# Editing a minibinder against a papain-family peptidase

Our target was Peptidase C1A, papain C-terminal, from Sternorrhyncha.

Target sequence: MTTLFMSHSSQQIIDCSMAYGNLGCSGGSLKNTLQYLQKVGGIMQGFDYSYKAKKTLCHFKKYKAMAQVTKISILPPYDEHILKAAVALIGPISVSINASPKTFQLYSSGVYDDPECTSNTVNHAMLLIGYTKNAWILKNWWSSKWGDNGYMYLARGRDQCAVSSYAAYATILPRT

Starting binder: EIEFADAFLALYSGLSSGEKRRIISILGLNEEDLREELKDPEKKEEYIERLRKAIKDDGLKDFLEKLKKA

Folding the sequences together gives this model.
């Protein structure tokens, strides 16, 4: 089984997951996004469903989907130790994030560490792809112009921005 | 460095309800006790050996293979 991550279309999720409780460009929950993907049977690659930086009409075409989501797995909440093990042993993990602080929205480089990025709310999802000694490595879908070429290095150890609160991953099979 | 208990719980969370029940039965544990029982480094090899002897199917073999790497 293969975990879906780097090539998936964020625009498909923006356009098509509103019925599952997501908010288009304003954000979405990880759970709602994964439930959407499991229900519709897959996700298209970014080059087949290109990012537009705005919500458009849903134009998902199942026959163009690169992978089919077969299972959604929820990690134990509020545990950065388990989150570390998951990304190391399983692969990329979808995480829920508090993206409300202006410093988060203006982040450009370095290890993000802002006490105002509390763990008491979540309003965004990102892809956890790895870690360093001091930071989680997260991929955002707002474009390569945000952050460090579309990535954030988020300080570890304090559940900052709720990074370990609502984490999950999808199990996928490649389409033949 | 990844602790055995953390690795086990991360991989276990991805199992179906039936697979979880089978793992717990093989180890002779309750689900609520897993974290504390798995922290004992002297039990790691015993639990891996019990799983190795009991697991024959492809679904749980992947779990065991990843667990051995931790």
């Amino acid at each position: 089984m293969t975990t879906l991550f780097m090539s998936h279309s964020s625009q498909q999720i923006i356009d098509c997951s509103m019925a599952y409780g997501n908010l288009g460009c304003s954000g979405g929950s990880l759970k709602n996004t994964l439930q959407y993907l499991q229900k519709v049977g897959g996700i298209m690659q970014g080059f087949d469903y290109s990012y537009k930086a705005k919500k458009t009409l849903c134009h998902f075409k199942k026959y163009k989907a690169m992978a089919q989501v077969t299972k959604i797995s929820i990690l134990p909440p509020y545990d950065e130790h388990i989150l570390k093990a998951a990304v190391a042993l399983i692969g990329p993990i979808s995480v829920s994030i508090n993206a409300s602080p202006k410093t988060f929205q203006l982040y450009s480089s370095g290890v993000y560490d802002d006490p105002e990025c509390t763990s008491n709310t979540v309003n965004h999802a990102m892809l956890l792809i790895g870690y360093t000694k001091n930071a989680w490595i997260l991929k955002n879908w707002w474009s390569s112009k945000w952050g460090d070429n579309g990535y954030m290095y988020l300080a570890r150890g304090r559940d900052q921005c709720a990074v370990s609160s609502y984490a999950a991953y999808a199990t996928i099979l490649p389409r033949t | 460095e990844i602790e055995f208990a953390d690795a086990f719980l991360a991989l276990y969370s991805g199992l179906s309800s039936g697979e979880k029940r089978r793992i717990i039965s093989i180890l002779g544990l309750n689900e609520e006790d897993l974290r504390e029982e798995l922290k004992d480094p002297e039990k790691k090899e015993e639990y891996i050996e019990r799983l190795r002897k009991a697991i024959k199917d492809d679904g749980l073999k992947d779990f065991l293979e990843k667990l051995k790497k931790a």

The structures and binding effects that follow may be plausible, but all were computed, and none was measured.

## Glutamate 1 to aspartate, leucine 34 to methionine

We began with the binder's Glu1, which made a backbone hydrogen bond with target Lys84, and Leu34, in the third helix, which had no steady contact. The variant came out ahead in the prediction and became the parent, the design we edited next.

Asp1 kept the hydrogen bond, Met34 stayed off the target, and binder Leu11 lost its packing against Leu89. Those contacts hardly explained the gain, and neither edit could take sole credit.

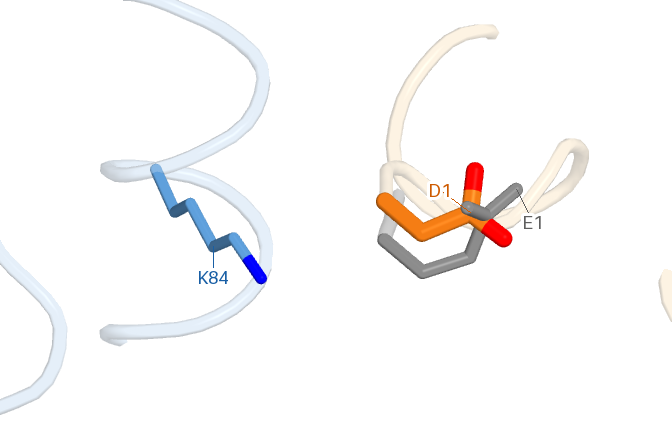
Glutamate 1 to aspartate beside Lys84, with the old side chain gray, the new one orange and the target blue. Dashes in these pictures mark polar contacts in a single prediction; the text counts only contacts that most of the models share.

## Aspartate 6 to tyrosine

In the binder's first helix, Asp6 rested against target His81. With tyrosine there, predicted binding was far weaker.

The binder took a different pose, with Tyr6 hydrogen-bonding to the target's Ser7 and leaning on its Ser10. Perhaps the ring was too bulky for the original site.

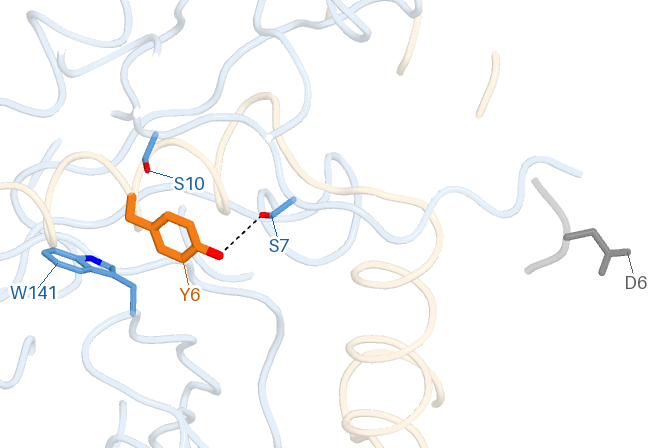
Aspartate 6 to tyrosine near target Ser7, Ser10 and Trp141, with the old binder laid onto the new pose.

## Alanine 7 to valine

Next door, the binder's Ala7 only grazed target Ala85 and Leu89. This variant fell far behind in the prediction.

No reliable pose emerged, so we had no new contacts to read. Valine branches close to the backbone and suits helices less well than alanine, so it may have crowded the target or unsettled the helix.

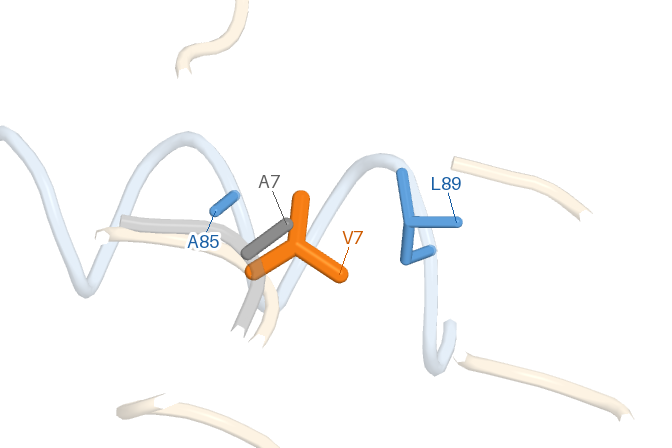
Alanine 7 to valine, with target Ala85 and Leu89.

## Aspartate 1 to asparagine, alanine 7 to tyrosine

Here we changed both Asp1, the binder's link to target Lys84, and Ala7, lying lightly against Ala85 and Leu89. The modelled interface deteriorated sharply.

Tyr7 packed on Leu89 and Ile90, while Asn1 merely brushed Lys84. Elsewhere on the binder, Ile2 gained Leu89, Arg35 gained Ile82, and Ala10 traded its packing on Ala85 for a backbone hydrogen bond with Tyr169. The ring may have displaced the helix, though losing the charge at position 1 could also have mattered.

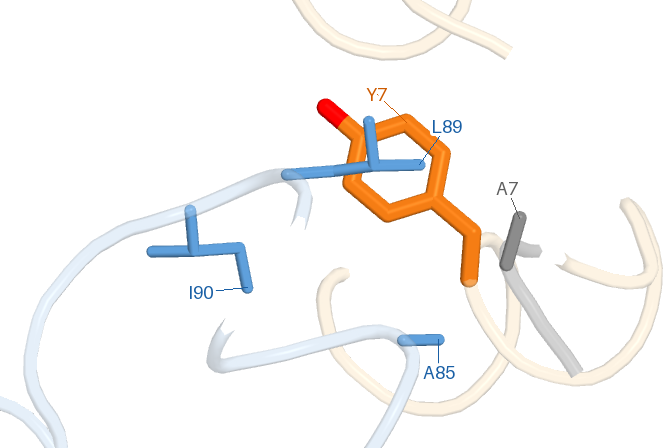
Alanine 7 to tyrosine, with target Ala85, Leu89 and Ile90.

## Alanine 7 to arginine, glutamate 19 to alanine

We returned to Ala7, beside target Ala85 and Leu89, and added Glu19, in the binder's second helix, which just reached Lys71. The result was expected to be a much weaker binder.

Arg7 lay against Leu89, and Ala19 had no lasting contact. Binder Leu11 picked up Leu89 and Arg35 picked up Ile82, but Asp1 lost its bond to Lys84, and Ile2 left Lys84 and Ala88. Although the second edit clouded the issue, all three larger residues at position 7 fitted the idea of a cramped space.

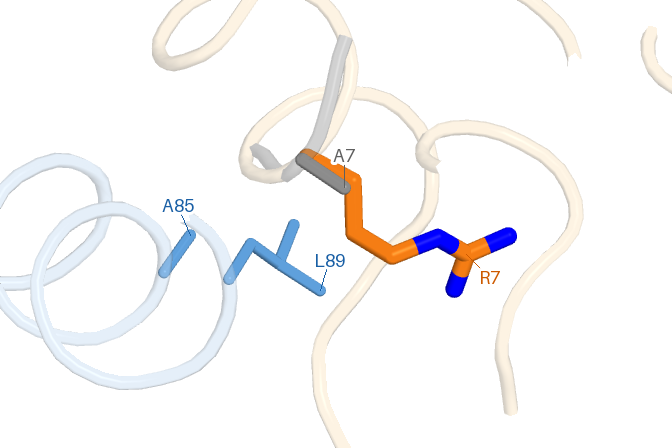
Alanine 7 to arginine, with target Ala85 and Leu89.

## Leucine 11 to isoleucine

One helical turn along, the binder's Leu11 packed against target Ile90. Its isomer came out behind in the prediction.

Ile11 made only glancing contact with Leu89, Ile90 and Tyr169. A new backbone hydrogen bond from binder Gly14 to Ser73 and a salt bridge from Glu19 to Lys71 did not compensate. This hydrophobic patch seemed to need leucine's shape, with its branch farther from the backbone.

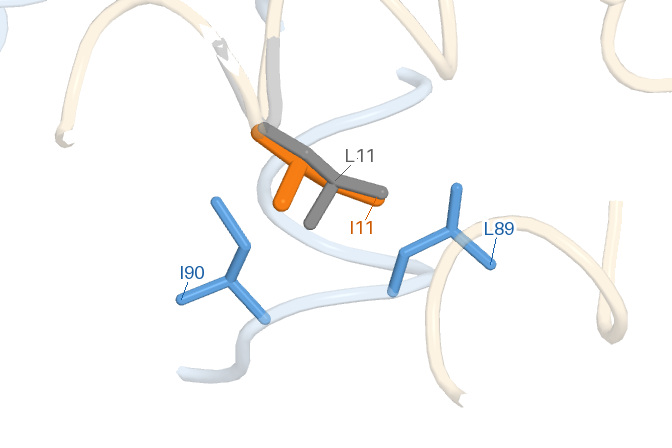
Leucine 11 to isoleucine, with target Leu89 and Ile90.

## Aspartate 6 to serine

We came back to the binder's Asp6 and its contact with target His81. With serine, the modelled interface improved, and this variant became the parent.

Ser6 packed on Ile82 as well as His81. A small, neutral side chain probably settled near hydrophobic Ile82 more easily than a carboxylate, which is costly to strip of water. A preference for small size would also account for the tyrosine result.

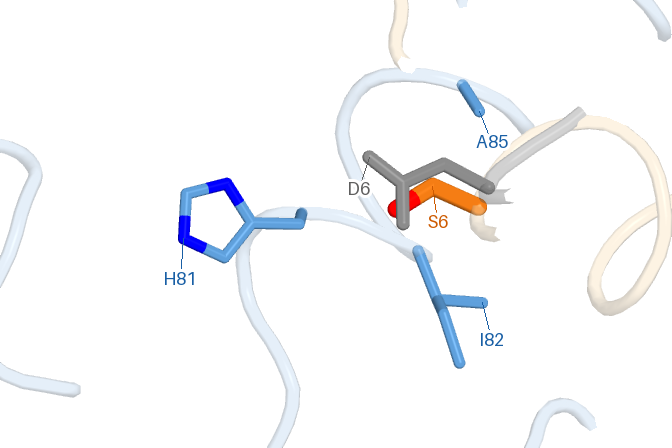
Aspartate 6 to serine, with target His81, Ile82 and Ala85.

## Aspartate 1 to glutamate, glycine 14 to tryptophan

In this parent, Asp1 held target Lys84 by both a backbone hydrogen bond and a salt bridge. Gly14, in the first helix, made a backbone hydrogen bond with Lys71. Changing both made predicted binding much weaker.

Both hydrogen bonds survived, and Trp14 spread across Lys71, Tyr169, Ala170 and Thr171. But the salt bridge disappeared, as did binder Ile2's packing on Lys84. The longer acid may have been poorly placed, or the large ring may have strained the fit.

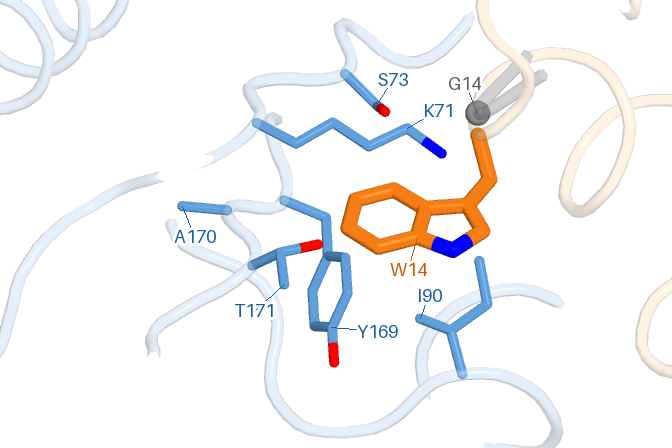
Glycine 14 to tryptophan, with target Lys71, Ser73, Ile90, Tyr169, Ala170 and Thr171.

## Alanine 5 to tyrosine, leucine 9 to methionine

In the binder's first helix, Ala5 had no steady partner, while Leu9 sat against target Ile82. The prediction was essentially unchanged, and we kept the parent.

Met9 reached both Pro76 and Ile82, and Tyr5 skimmed Ile82. Binder Ser13 gained Leu75, while Ile2 lost Lys84. Methionine plausibly did leucine's hydrophobic job, though opposing effects could have cancelled.

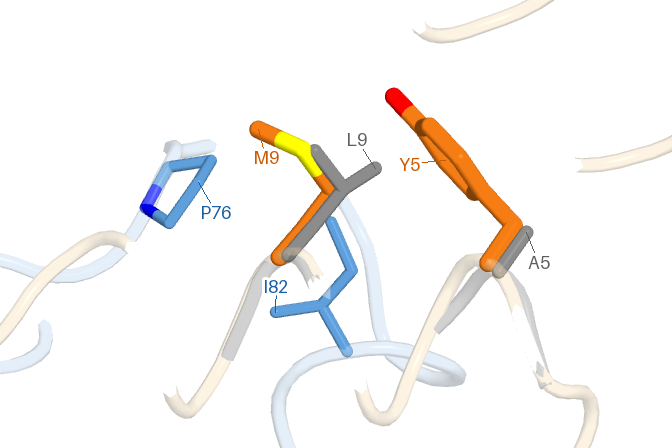
Leucine 9 to methionine and alanine 5 to tyrosine, with target Pro76 and Ile82.

## Isoleucine 2 to glutamine, arginine 35 to glutamate

The binder's Ile2 nestled against target Lys84, Ala85 and Ala88, and Arg35, in the third helix, formed a salt bridge with Asp79. This pair of edits landed far behind in the prediction.

The pose changed, and neither new residue held on to the target. We had made a hydrophobic contact polar and put a negative charge where it could repel Asp79. Either might have been enough.

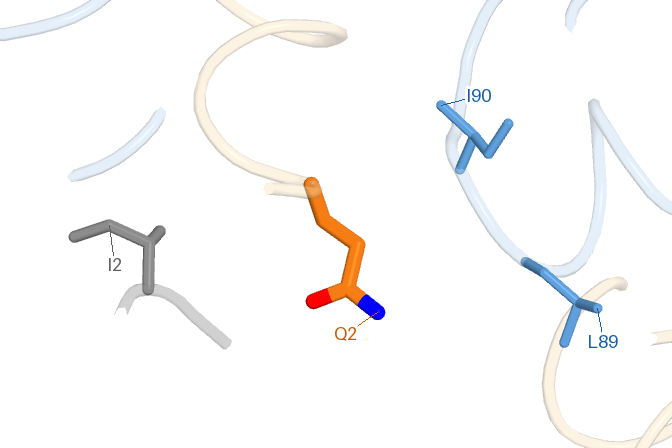
Isoleucine 2 to glutamine, with target Leu89 and Ile90 and the old binder laid onto the new pose.

## Serine 17 to glutamate

Ser17, in the binder's second helix, had no regular contact with the target. Predicted binding stayed about level, so the parent remained.

The pose shifted, but Glu17 found no partner either. Presumably this position faced solvent, where either polar residue would be comfortable.

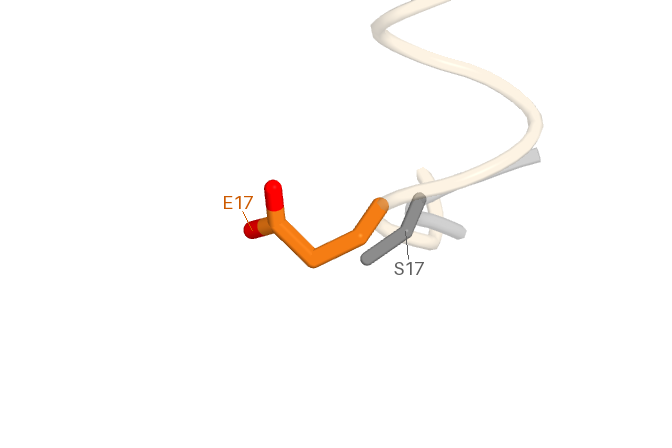
Serine 17 to glutamate, with no target residue near enough to draw.

## Alanine 5 to tyrosine, tyrosine 12 to tryptophan

Neither Ala5 nor Tyr12, both in the binder's first helix, touched the target consistently. With both enlarged, the modelled interface deteriorated badly.

The binder docked differently, with Tyr5 on target Gly28 and Trp12 on Pro92. Since Tyr5 had been tolerated alongside Met9, suspicion fell on the tryptophan, perhaps through the binder's own packing, but we never saw that edit alone.

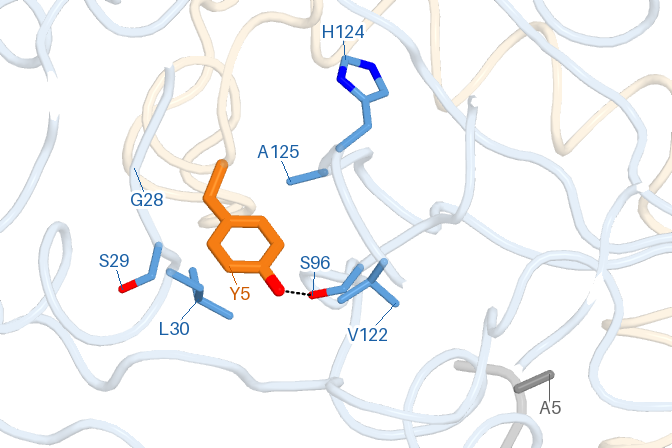
Alanine 5 to tyrosine among target Gly28, Ser29, Leu30, Ser96, Val122, His124 and Ala125, with the old binder laid onto the new pose.

## Arginine 35 to tyrosine, lysine 66 to valine

Arg35 supplied the binder's salt bridge to target Asp79, while Lys66, in the fifth helix, lightly touched Leu89 and Ile90. The variant was expected to bind far more weakly.

Tyr35 hydrogen-bonded to Asp79 and packed on it and Ile82, and Val66 packed on Leu89. Binder Ile2, Leu9 and Ser13 gained His81, Pro76 and Leu75, respectively, but Asp1 and Ile2 both let go of Lys84. A neutral hydrogen bond may have been a poor substitute for the charge pair, although Val66 could have contributed.

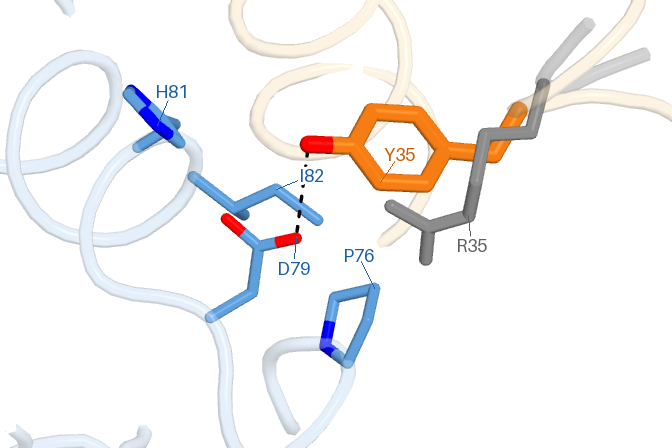
Arginine 35 to tyrosine, with target Pro76, Asp79, His81 and Ile82.

## Arginine 35 to leucine

This time we changed only the binder's Arg35, the partner of target Asp79. Predicted binding was far weaker.

Leu35 made no stable contact. Binder Ile2 again moved onto His81, and both it and Asp1 lost Lys84. This single edit showed that arginine mattered, and suggested that its salt bridge helped position the whole binder.

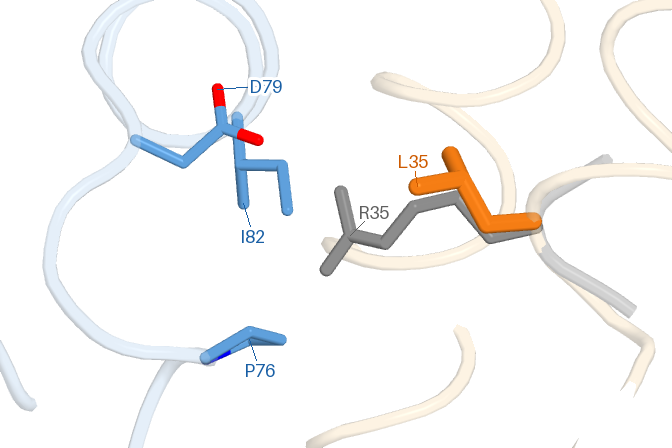
Arginine 35 to leucine, with target Pro76, Asp79 and Ile82.

## Glutamate 3 to tyrosine, lysine 69 to phenylalanine

Glu3, in the binder's opening loop, had no steady contact, and Lys69, in the fifth helix, only brushed target Leu89. The variant came out far behind in the prediction.

In a different pose, Tyr3 lay on target Ser26, Gly27 and Gly28, while Phe69 found no partner. Swapping charges for aromatic rings may have favored another docking site, but the contacts did not settle the cause.

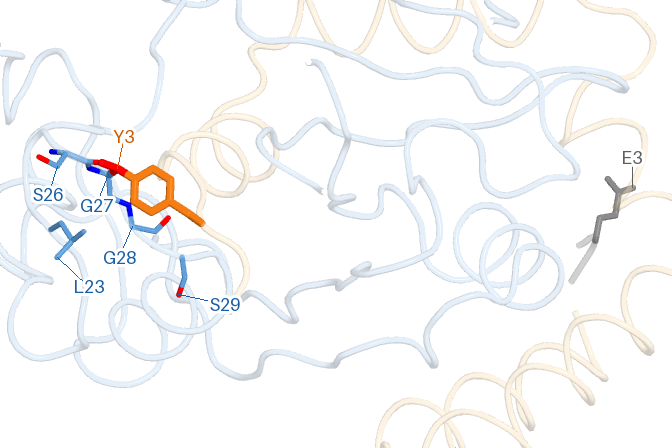
Glutamate 3 to tyrosine near target Leu23, Ser26, Gly27, Gly28 and Ser29, with the old binder laid onto the new pose.

## What this target wants from a binder

The best design carried glutamate 1 to aspartate, leucine 34 to methionine and aspartate 6 to serine. It came out ahead of the start in the prediction, with a confidently modelled interface.

Final binder: DIEFASAFLALYSGLSSGEKRRIISILGLNEEDMREELKDPEKKEEYIERLRKAIKDDGLKDFLEKLKKA

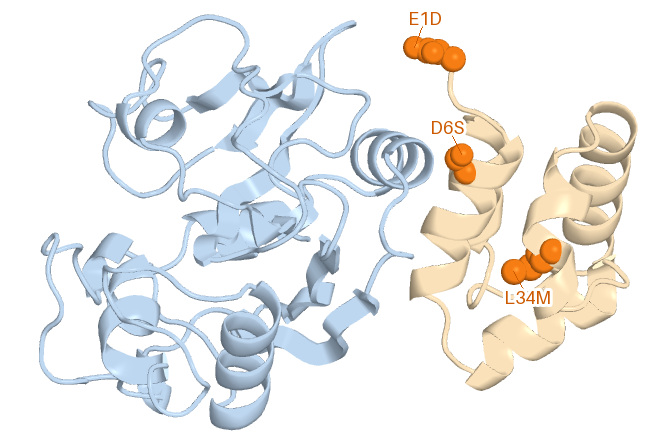
The final complex, with the target pale blue, the binder pale orange and the side chains that differ from the start as orange spheres.

The predictions favored a close hydrophobic fit along the target's helical stretch from His81 to Ile90. The binder's Ile2 covered Lys84, Ala85 and Ala88, and Ala10 sat on Ala85 and Ala86. Leu9 met Ile82, where methionine also seemed acceptable. Against Leu89 and Ile90, leucine was preferred to isoleucine at position 11. Small residues did best at positions 6 and 7: serine against His81 and Ile82, with alanine beside it.

Around that patch, the predictions favored a positive Arg35 for target Asp79 and, less certainly, a short acid at position 1 for Lys84, while binder Gly14 made a backbone hydrogen bond with Lys71. They argued against enlarging position 7, replacing Arg35, or adding aromatic bulk simply to gain contacts, since new packing often came with lost anchors or a different pose.